The target is a DUF4214 domain-containing protein from Sphingomonas.

Target sequence: MSRPFKREAEGSVAKALSYGASDAQALVDVCYHAVLGRAPDPAGLTAYCGMIHDRPDRETLIAMVRSIAMSEEARDYREHHLSAQERSAAR

Starting antibody Fv, numbered sequentially along each chain: VH: EVQLVQSGAEVKKPGASVKVSCKASGYTFTFSSIHWVRQAPGQGLEWIGYIFLPAGFTTYRRKFQGRVTMTADTSTSTVYMELSSLRSEDTAVYYCARYGYPGRGASGFDYWGQGTLVTVSS VL: DVQVTQSPSSLSASVGDRVTITCRSSQSLQDSYGRNYLSWYLHKPGKAPQLLIYEASTLASGVPDRFSGSGSGTDFTLTISSLQPEDFATYYCQQSNYIPFTFGQGTKVEIK

Predicted complex (target, then binder):
Amino acid sequence: MSRPFKREAEGSVAKALSYGASDAQALVDVCYHAVLGRAPDPAGLTAYCGMIHDRPDRETLIAMVRSIAMSEEARDYREHHLSAQERSAAR
Amino acid sequence: EVQLVQSGAEVKKPGASVKVSCKASGYTFTFSSIHWVRQAPGQGLEWIGYIFLPAGFTTYRRKFQGRVTMTADTSTSTVYMELSSLRSEDTAVYYCARYGYPGRGASGFDYWGQGTLVTVSS
Amino acid sequence: DVQVTQSPSSLSASVGDRVTITCRSSQSLQDSYGRNYLSWYLHKPGKAPQLLIYEASTLASGVPDRFSGSGSGTDFTLTISSLQPEDFATYYCQQSNYIPFTFGQGTKVEIK
């Protein structure tokens, strides 16, 4: 159902000040950019949005952030940025 | 080295269930997703669904909804796919595949299991 | 569901030929960041599929550079610049911009 055909202005302004399941895509997107330096892929977005939708609480958001941050991709992303600095420092 | 090793071939009668295992090694199992894809004789590849291990989340293609269940055992790095109410058209080779996981920009199935032939015959 | 349709369904070719396979999607596979979620696979009987190209044009690790991918949005092409004996196989495109993921029907490349 979730018809986004309600007026964006009235719904968006009120909801923008509160967390809810409708904000899940934005939360996942922000986490991916902050931790991985990229937008989420569709499979990851679907999975994390589903997780948040099922349990829209702080513990769930923390679990999402932790699982993304502990990923091999997150480590590789940090190493990519650090290796450029390490090459400069080694000189 | 990344490996996905599947359980052996199975022969089933219509109406039965089959549970195929996929054991992963050579990478951090809990930070990825495992997808299942099948190929019936003379047909193309068909995506079934996936289990997203970081979130414990599963999604199935609608035609399999209600007949398929995907689970994981993190202590053995193994994913299972169970398909119930088998029909003759479920005869296929079933593959597990790791989705080219976040971090390399890869958005494809970079590693596959060897396949499991499931034959459904009366 | 988003459909991807390959052309041709089969072709016959000789070693050394240039081969082109196309894939058309019913919906754009490009996200708001300009990435195209289209992959190409090689599949031989009795073996698992092998990833060749991801994100439309990125060559997968260990894949020879005679393989290349191009296109964006809804129209994509796999090119084999000089067909080798090991390239006789069935090729699949696959979209991952929408759940469920979907594969093209396959293109069988046979020896002439």
């Amino acid at each position: 159902m979730s018809r986004p055909f309600k007026r964006e202005a009235e719904g968006s302004v009120a909801k923008a000040l509160s967390y809810g399941a409708s904000d899940a895509q934005a939360l996942v997107d922000v986490c991916y950019h902050a931790v991985l330096g990229r937008a989420p892929d569709p499979a990851g977005l679907t999975a994390y949005c589903g997780m948040i939708h099922d349990r829209p609480d702080r513990e769930t958001l923390i679990a999402m952030v932790r699982s993304i941050a502990m990923s091999e991709e997150a480590r590789d992303y940090r190493e990519h940025h650090l290796s450029a600095q390490e090459r400069s420092a080694a000189r | 080295e990344v490996q996905l090793v599947q359980s052996g071939a199975e022969v089933k009668k219509p109406g039965a269930s089959v549970k195929v295992s996929c054991k992963a090694s050579g990478y951090t199992f809990t930070f990825s997703s495992i997808h299942w894809v099948r190929q019936a004789p003379g047909q193309g590849l068909e995506w079934i669904g996936y289990i997203f291990l970081p979130a414990g989340f599963t999604t199935y293609r609608r035609k399999f909804q209600g007949r398929v269940t995907m689970t994981a055992d993190t202590s053995t790095s193994t994913v299972y796919m169970e398909l119930s109410s088998l029909r003759s058209e479920d005869t296929a080779v079933y593959y597990c595949a790791r989705y080219g996981y976040p971090g390399r920009g890869a958005s494809g199935f970079d590693y596959w299991g060897q396949g499991t032939l499931v034959t459904v015959s009366s | 569901d988003v459909q991807v349709t390959q052309s041709p369904s089969s072709l016959s070719a000789s070693v050394g030929d240039r081969v082109t396979i196309t894939c058309r999607s019913s919906q754009s596979l490009q996200d708001s960041y300009g990435r195209n979620y289209l992959s190409w696979y090689l599949h031989k009987p009795g073996k698992a599929p092998q990833l060749l190209i991801y994100e439309a044009s990125t060559l997968a690790s260990g894949v020879p550079d005679r393989f290349s991918g191009s296109g964006s949005g809804t129209d994509f092409t796999l090119t084999i610049s000089s067909l080798q004996p090991e390239d006789f196989a069935t090729y699949y495109c696959q979209q991952s911009n929408y759940i469920p993921f979907t594969f093209g029907q396959g293109t069988k490349v046979e020896i002439k």

All structures and binding effects described here are computed predictions, and none has been tested experimentally.

The first mutant, light Y33I in CDR-L1, brings a large predicted loss against the starting design. The tyrosine hydrogen bonds to target D29 and rests against target H33 and A39. Isoleucine has neither the hydroxyl nor the flat ring, a plausible handicap, though the mutant cannot be placed reliably on the target.

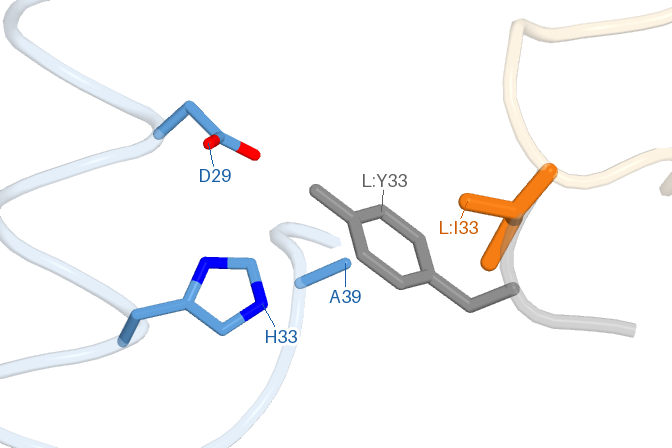
Light Y33I near target D29, H33 and A39, with the old side chain in gray, the new one in orange and target residues in blue. Here and below, any dashes link polar atoms that lie close in one sampled model; only those that persist from model to model count as bonds in the text.

In the same loop, light R35G gives a predicted loss. The arginine touches target A39 and hydrogen bonds to its backbone, despite the like charge of target R38 nearby. The glycine mutant's pose is uncertain, but those contacts may be worth more than relief from the repulsion.

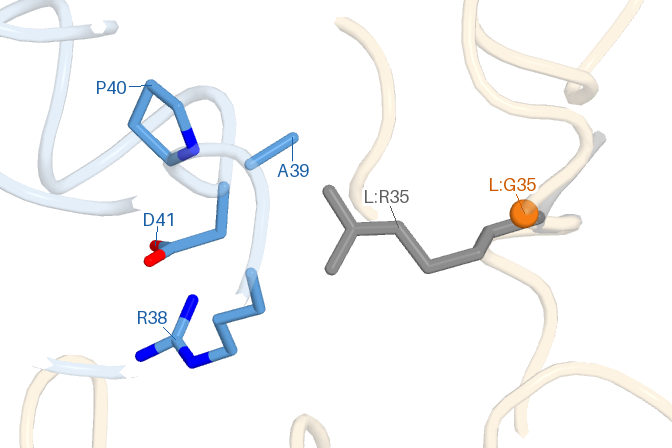
Light R35G beside target R38, A39, P40 and D41.

Light N97I, in CDR-L3, also comes out as a predicted loss. The asparagine only grazes target P42, and the mutant has no dependable pose, so the contacts offer little explanation. A branched side chain may simply fit poorly here.

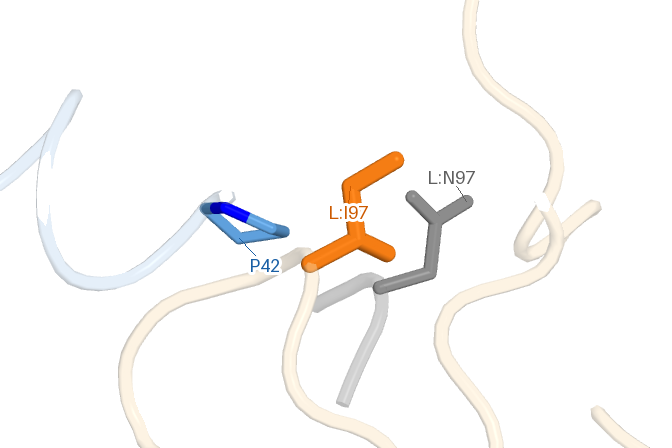
Light N97I next to target P42.

Pairing light Y33N with light S96W leads to a predicted loss. Asparagine is probably too short to reproduce the tyrosine's bond to target D29, while tryptophan adds bulk where a CDR-L3 serine just brushes target P42. The new arrangement is unclear, and the two effects cannot be separated.

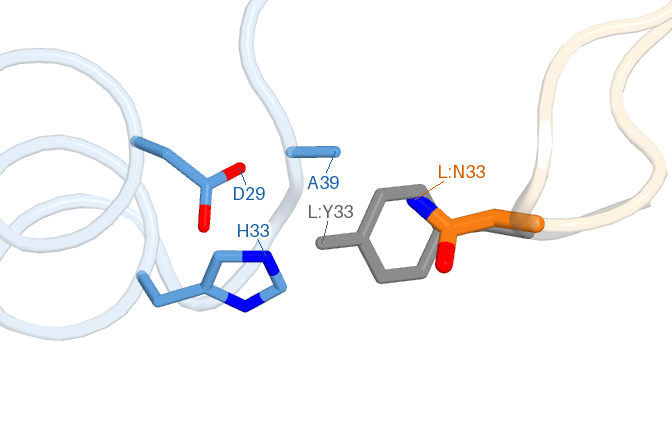
The light Y33N swap with target D29, H33 and A39.

Heavy G103P, in CDR-H3, yields a predicted gain and becomes the running best. The glycine's backbone hydrogen bond to target E73 disappears, and proline makes no lasting contact of its own. Over in CDR-H1, however, heavy F31 leaves target M70 and settles against target L36, Y48 and I68. Proline restricts the backbone, so it may help indirectly by favoring a loop shape that seats the antibody better.

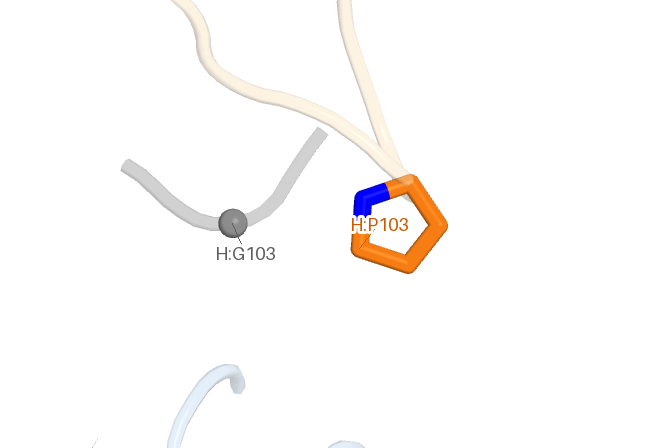
Heavy G103P, with the old binder laid onto the new pose and no target residue close enough to draw.

With heavy F57M in CDR-H2, predicted binding is essentially unchanged, and the running best keeps its phenylalanine. The ring lies along a target helix at T46, A47 and G50, whereas methionine covers target A47, G50 and M51. Heavy A55 picks up target Y48, while heavy F31 loses its newly acquired contacts. One set of nonpolar contacts seems to substitute for another.

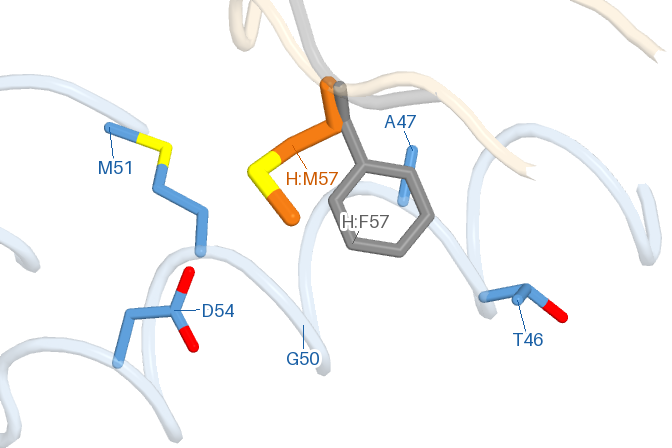
Heavy F57M alongside target T46, A47, G50, M51 and D54.

Combining heavy F52W and light R35Y produces a large predicted loss. Heavy F52, in CDR-H2, fits against target G44, A47 and Y48, where a bigger ring may be hard to accommodate. Light R35 only skims target A39 and P40 in the running best. No trustworthy pose emerges for the pair, and either swap could be responsible.

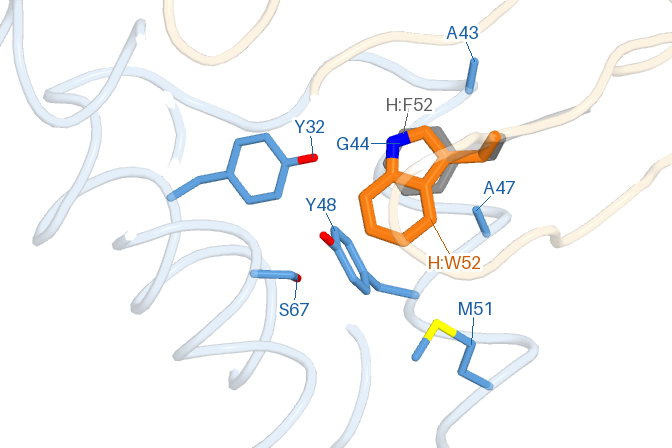
Heavy F52W laid onto the earlier design's pose, among target residues including G44, A47 and Y48.

Heavy F57L together with light Y33F is a large predicted loss as well. Leucine offers the target helix less surface than phenylalanine, and the light chain swap removes the hydroxyl that bonds to target D29. Both are plausible costs, but the mutant's placement is too uncertain to show what survives.

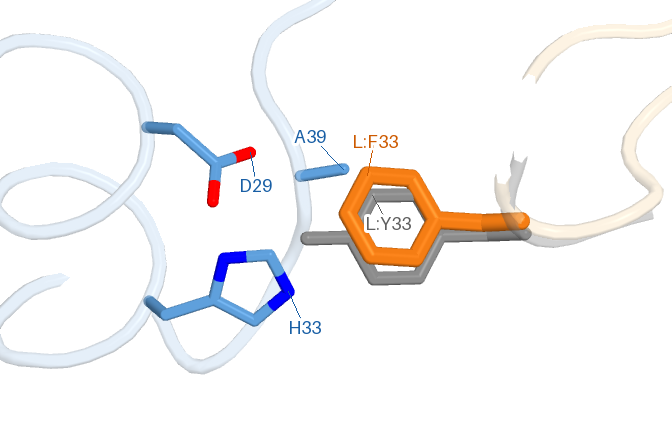
Light Y33F laid onto the earlier design's pose, near target D29, H33 and A39.

Light Y37F, in CDR-L1, delivers a predicted gain and joins heavy G103P in the running best. Either ring sits against target P42, and elsewhere heavy R104 loses some close packing with target D76. These contacts do not explain the improvement. Possibly the ring is all that the target proline needs, and the hydroxyl is costly to bury.

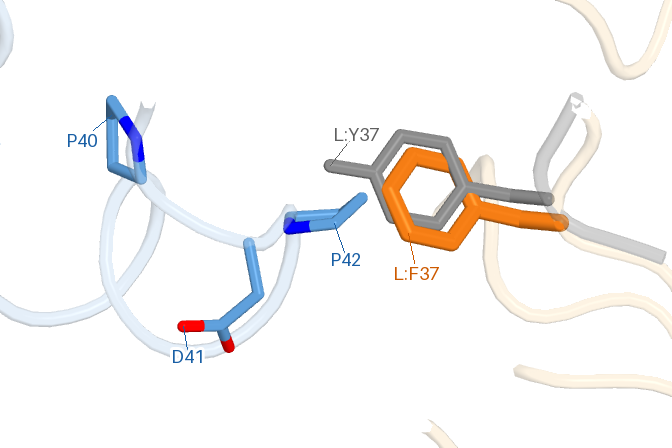
Light Y37F beside target P40, D41 and P42.

For heavy R104G in CDR-H3, the result is a predicted loss. The arginine leans on target E72 and forms salt bridges with both it and target D76. Glycine keeps no stable contact, and heavy F57 also slips off target M51. A long, positive side chain appears to suit this acidic stretch of helix.

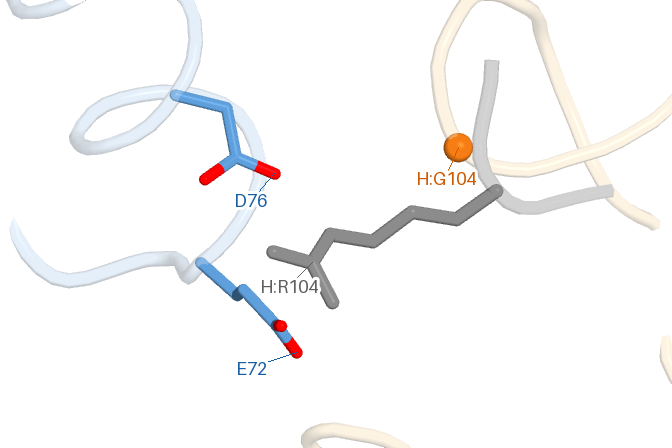
Heavy R104G with target E72 and D76.

The swap light R35T causes a large predicted loss. In the running best, the arginine hydrogen bonds to the backbone of target A39 and P40, whereas threonine does not consistently reach the target. Heavy R104 also loses its salt bridge to target E72. New contacts elsewhere, including a bond from heavy Y50 to the backbone of target A47, apparently fail to compensate. As with glycine at this position, lost reach is a likely problem.

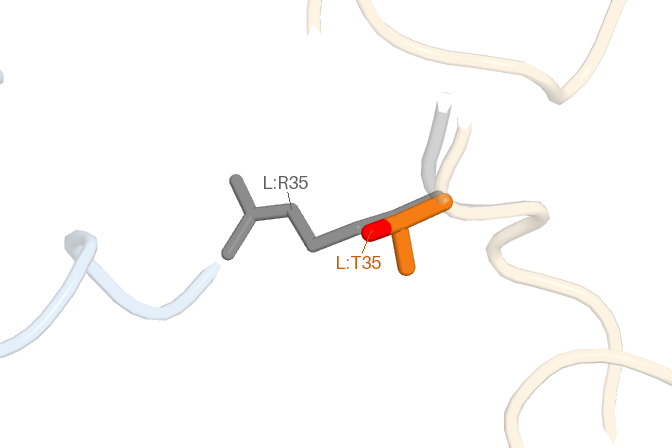
Light R35T, with the old binder overlaid on the new pose and no target residue within drawing range.

Heavy Y50T and heavy F57T, both in CDR-H2, add up to a large predicted loss. The tyrosine touches target A43 and hydrogen bonds to its backbone, while the phenylalanine spans target T46, A47, G50 and M51. Small threonines probably cannot cover that much helix, although the mutant's own contacts remain unresolved.

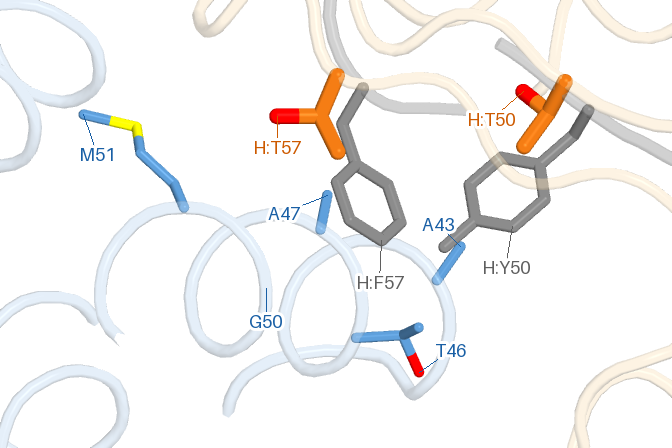
Heavy Y50T and F57T along target A43, T46, A47, G50 and M51.

Putting heavy F57L with light F37V results in a large predicted loss. Leucine meets target Y48 and M51 but gives up the ring's other contacts, and valine loses hold of target P42. The antibody shifts, gaining a hydrogen bond from light S32 to target Q25 while losing those from heavy T28 to target E72 and from heavy Y50 to target A43. One or both rings may help keep the antibody in register.

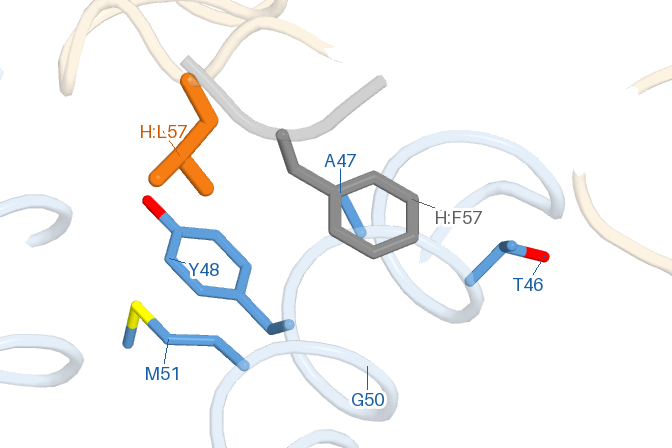
Heavy F57L with target T46, A47, Y48, G50 and M51.

The mutant carrying heavy P54R and light R35L shows a large predicted loss. The CDR-H2 proline, which touches target S67, gives way to a long, charged residue that may alter the loop. On the light chain, leucine cannot make arginine's side-chain bonds to the backbone of target A39 and P40. Without a reliable pose, both explanations remain tentative.

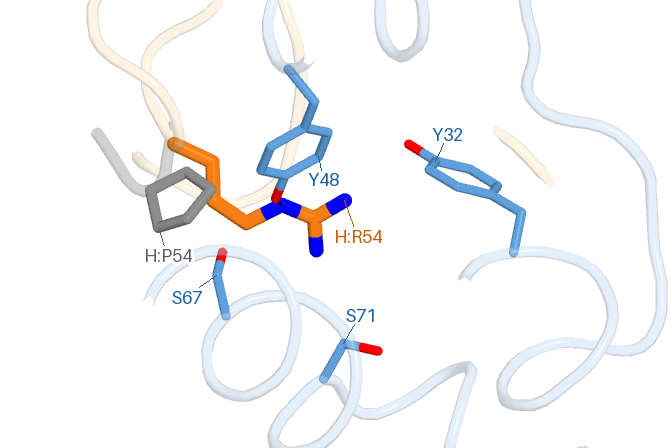
Heavy P54R among target Y32, Y48, S67 and S71.

On its own, heavy Y50E incurs a large predicted loss. It replaces the ring and hydroxyl that engage target A43 with a carboxylate, which cannot donate a hydrogen bond to a backbone carbonyl. Where the mutant sits is uncertain, but a charge seems poorly matched to this alanine-bearing helix face.

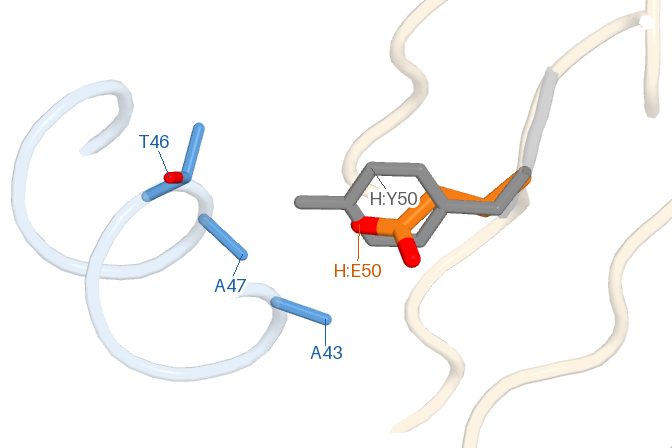
Heavy Y50E laid onto the earlier design's pose, beside target A43, T46 and A47.

Heavy A55W plus light N97A earns a predicted gain, and both swaps enter the running best. In CDR-H2, tryptophan retains the alanine's contact with target M51 and extends to target A63. Light A97 brushes target P42 much as the asparagine does. Broader hydrophobic coverage is an appealing explanation, but neither swap is tried alone, so the credit belongs to the pair.

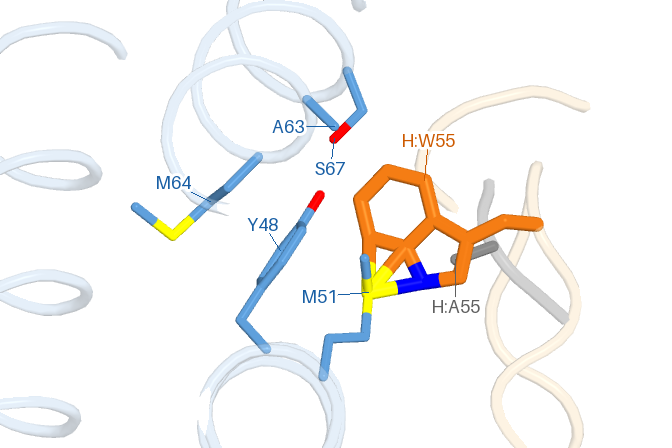
Heavy A55W among target Y48, M51, A63, M64 and S67.

Heavy F52I comes with a large predicted loss. Isoleucine still meets target A47 and Y48 but misses target G44. Heavy F31 also withdraws from target Y32, L36 and Y48 and touches target M70, while heavy Y50 and Y101 add contacts with target A47 and E73, respectively. Glycine leaves a helix backbone exposed, and a flat phenyl ring may cover that spot better than a branched chain.

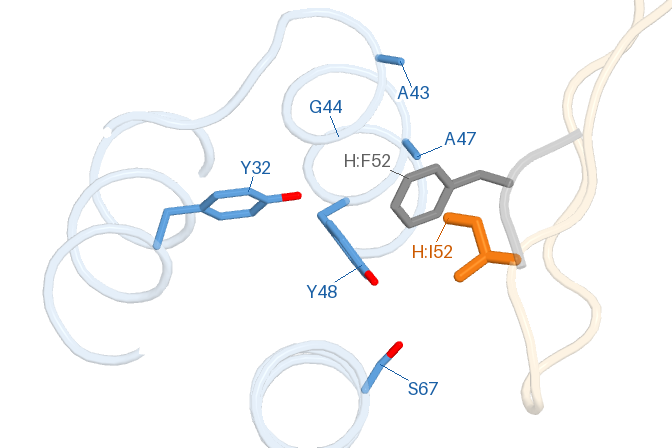
Heavy F52I with nearby target residues, including Y32, G44, A47 and Y48.

Heavy F31D with heavy Y99Q leaves predicted binding about level, and neither swap is kept. Aspartate stays against target S71 but abandons the ring's contacts with target Y32, L36, Y48 and I68. It bonds to the backbone of target E72, close to that residue's like charge. In CDR-H3, glutamine gains a hydrogen bond to target D41 where the tyrosine has no regular partner, while heavy R104 loses its salt bridge to target D76. The new bonds may offset what is given up.

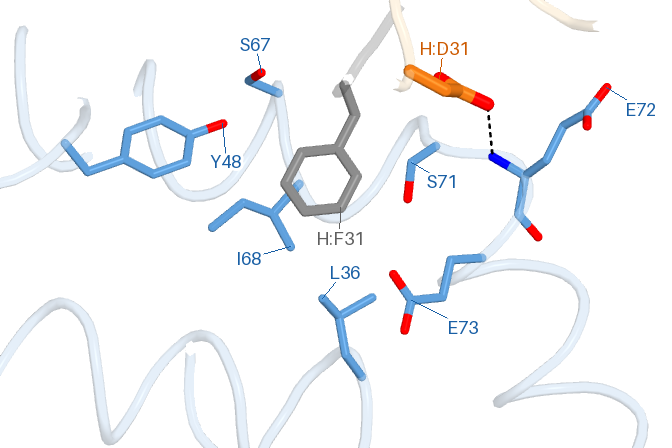
Heavy F31D near target residues including L36, Y48, I68, S71 and E72.

The best design overall carries heavy A55W and G103P with light Y37F and N97A. It represents a large predicted gain over the start, and its interface is modeled with moderate confidence.

Final sequence: VH: EVQLVQSGAEVKKPGASVKVSCKASGYTFTFSSIHWVRQAPGQGLEWIGYIFLPWGFTTYRRKFQGRVTMTADTSTSTVYMELSSLRSEDTAVYYCARYGYPPRGASGFDYWGQGTLVTVSS VL: DVQVTQSPSSLSASVGDRVTITCRSSQSLQDSYGRNFLSWYLHKPGKAPQLLIYEASTLASGVPDRFSGSGSGTDFTLTISSLQPEDFATYYCQQSAYIPFTFGQGTKVEIK

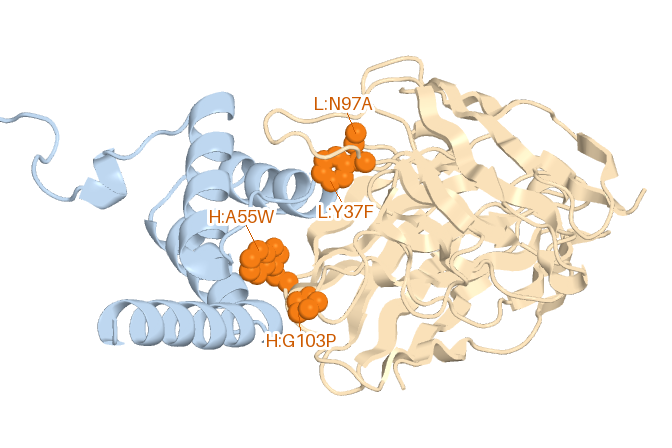
The final complex, with the target in pale blue, the binder in pale orange and side chains that differ from the start as orange spheres.

Against this target, the predictions favor an aromatic CDR-H2 along the helix from target A43 to M51. That means tyrosine at heavy 50 for its backbone hydrogen bond, phenylalanine at heavy 52 over target G44, and phenylalanine or methionine at heavy 57. Tryptophan at heavy 55 extends the surface to target A63 and is favored in combination with alanine at light 97.

On the light chain, the preferred residues are tyrosine at 33 to reach target D29, arginine at 35 to bond with the target's loop backbone, and phenylalanine at 37 against target P42. In CDR-H3, the predictions favor proline at heavy 103 and arginine at heavy 104, the latter facing target E72 and D76. Heavy F31 covers a hydrophobic patch, though aspartate is tolerated there when accompanied by heavy Y99Q.

The swaps to avoid, by these predictions, are isoleucine at heavy 52, light 33 or light 97, glutamate at heavy 50, and short replacements for the arginines at light 35 and heavy 104. Broadly, the modeled target prefers flat rings against its nonpolar surfaces, flanked by hydrogen bond donors long enough to reach its exposed backbone and acidic side chains.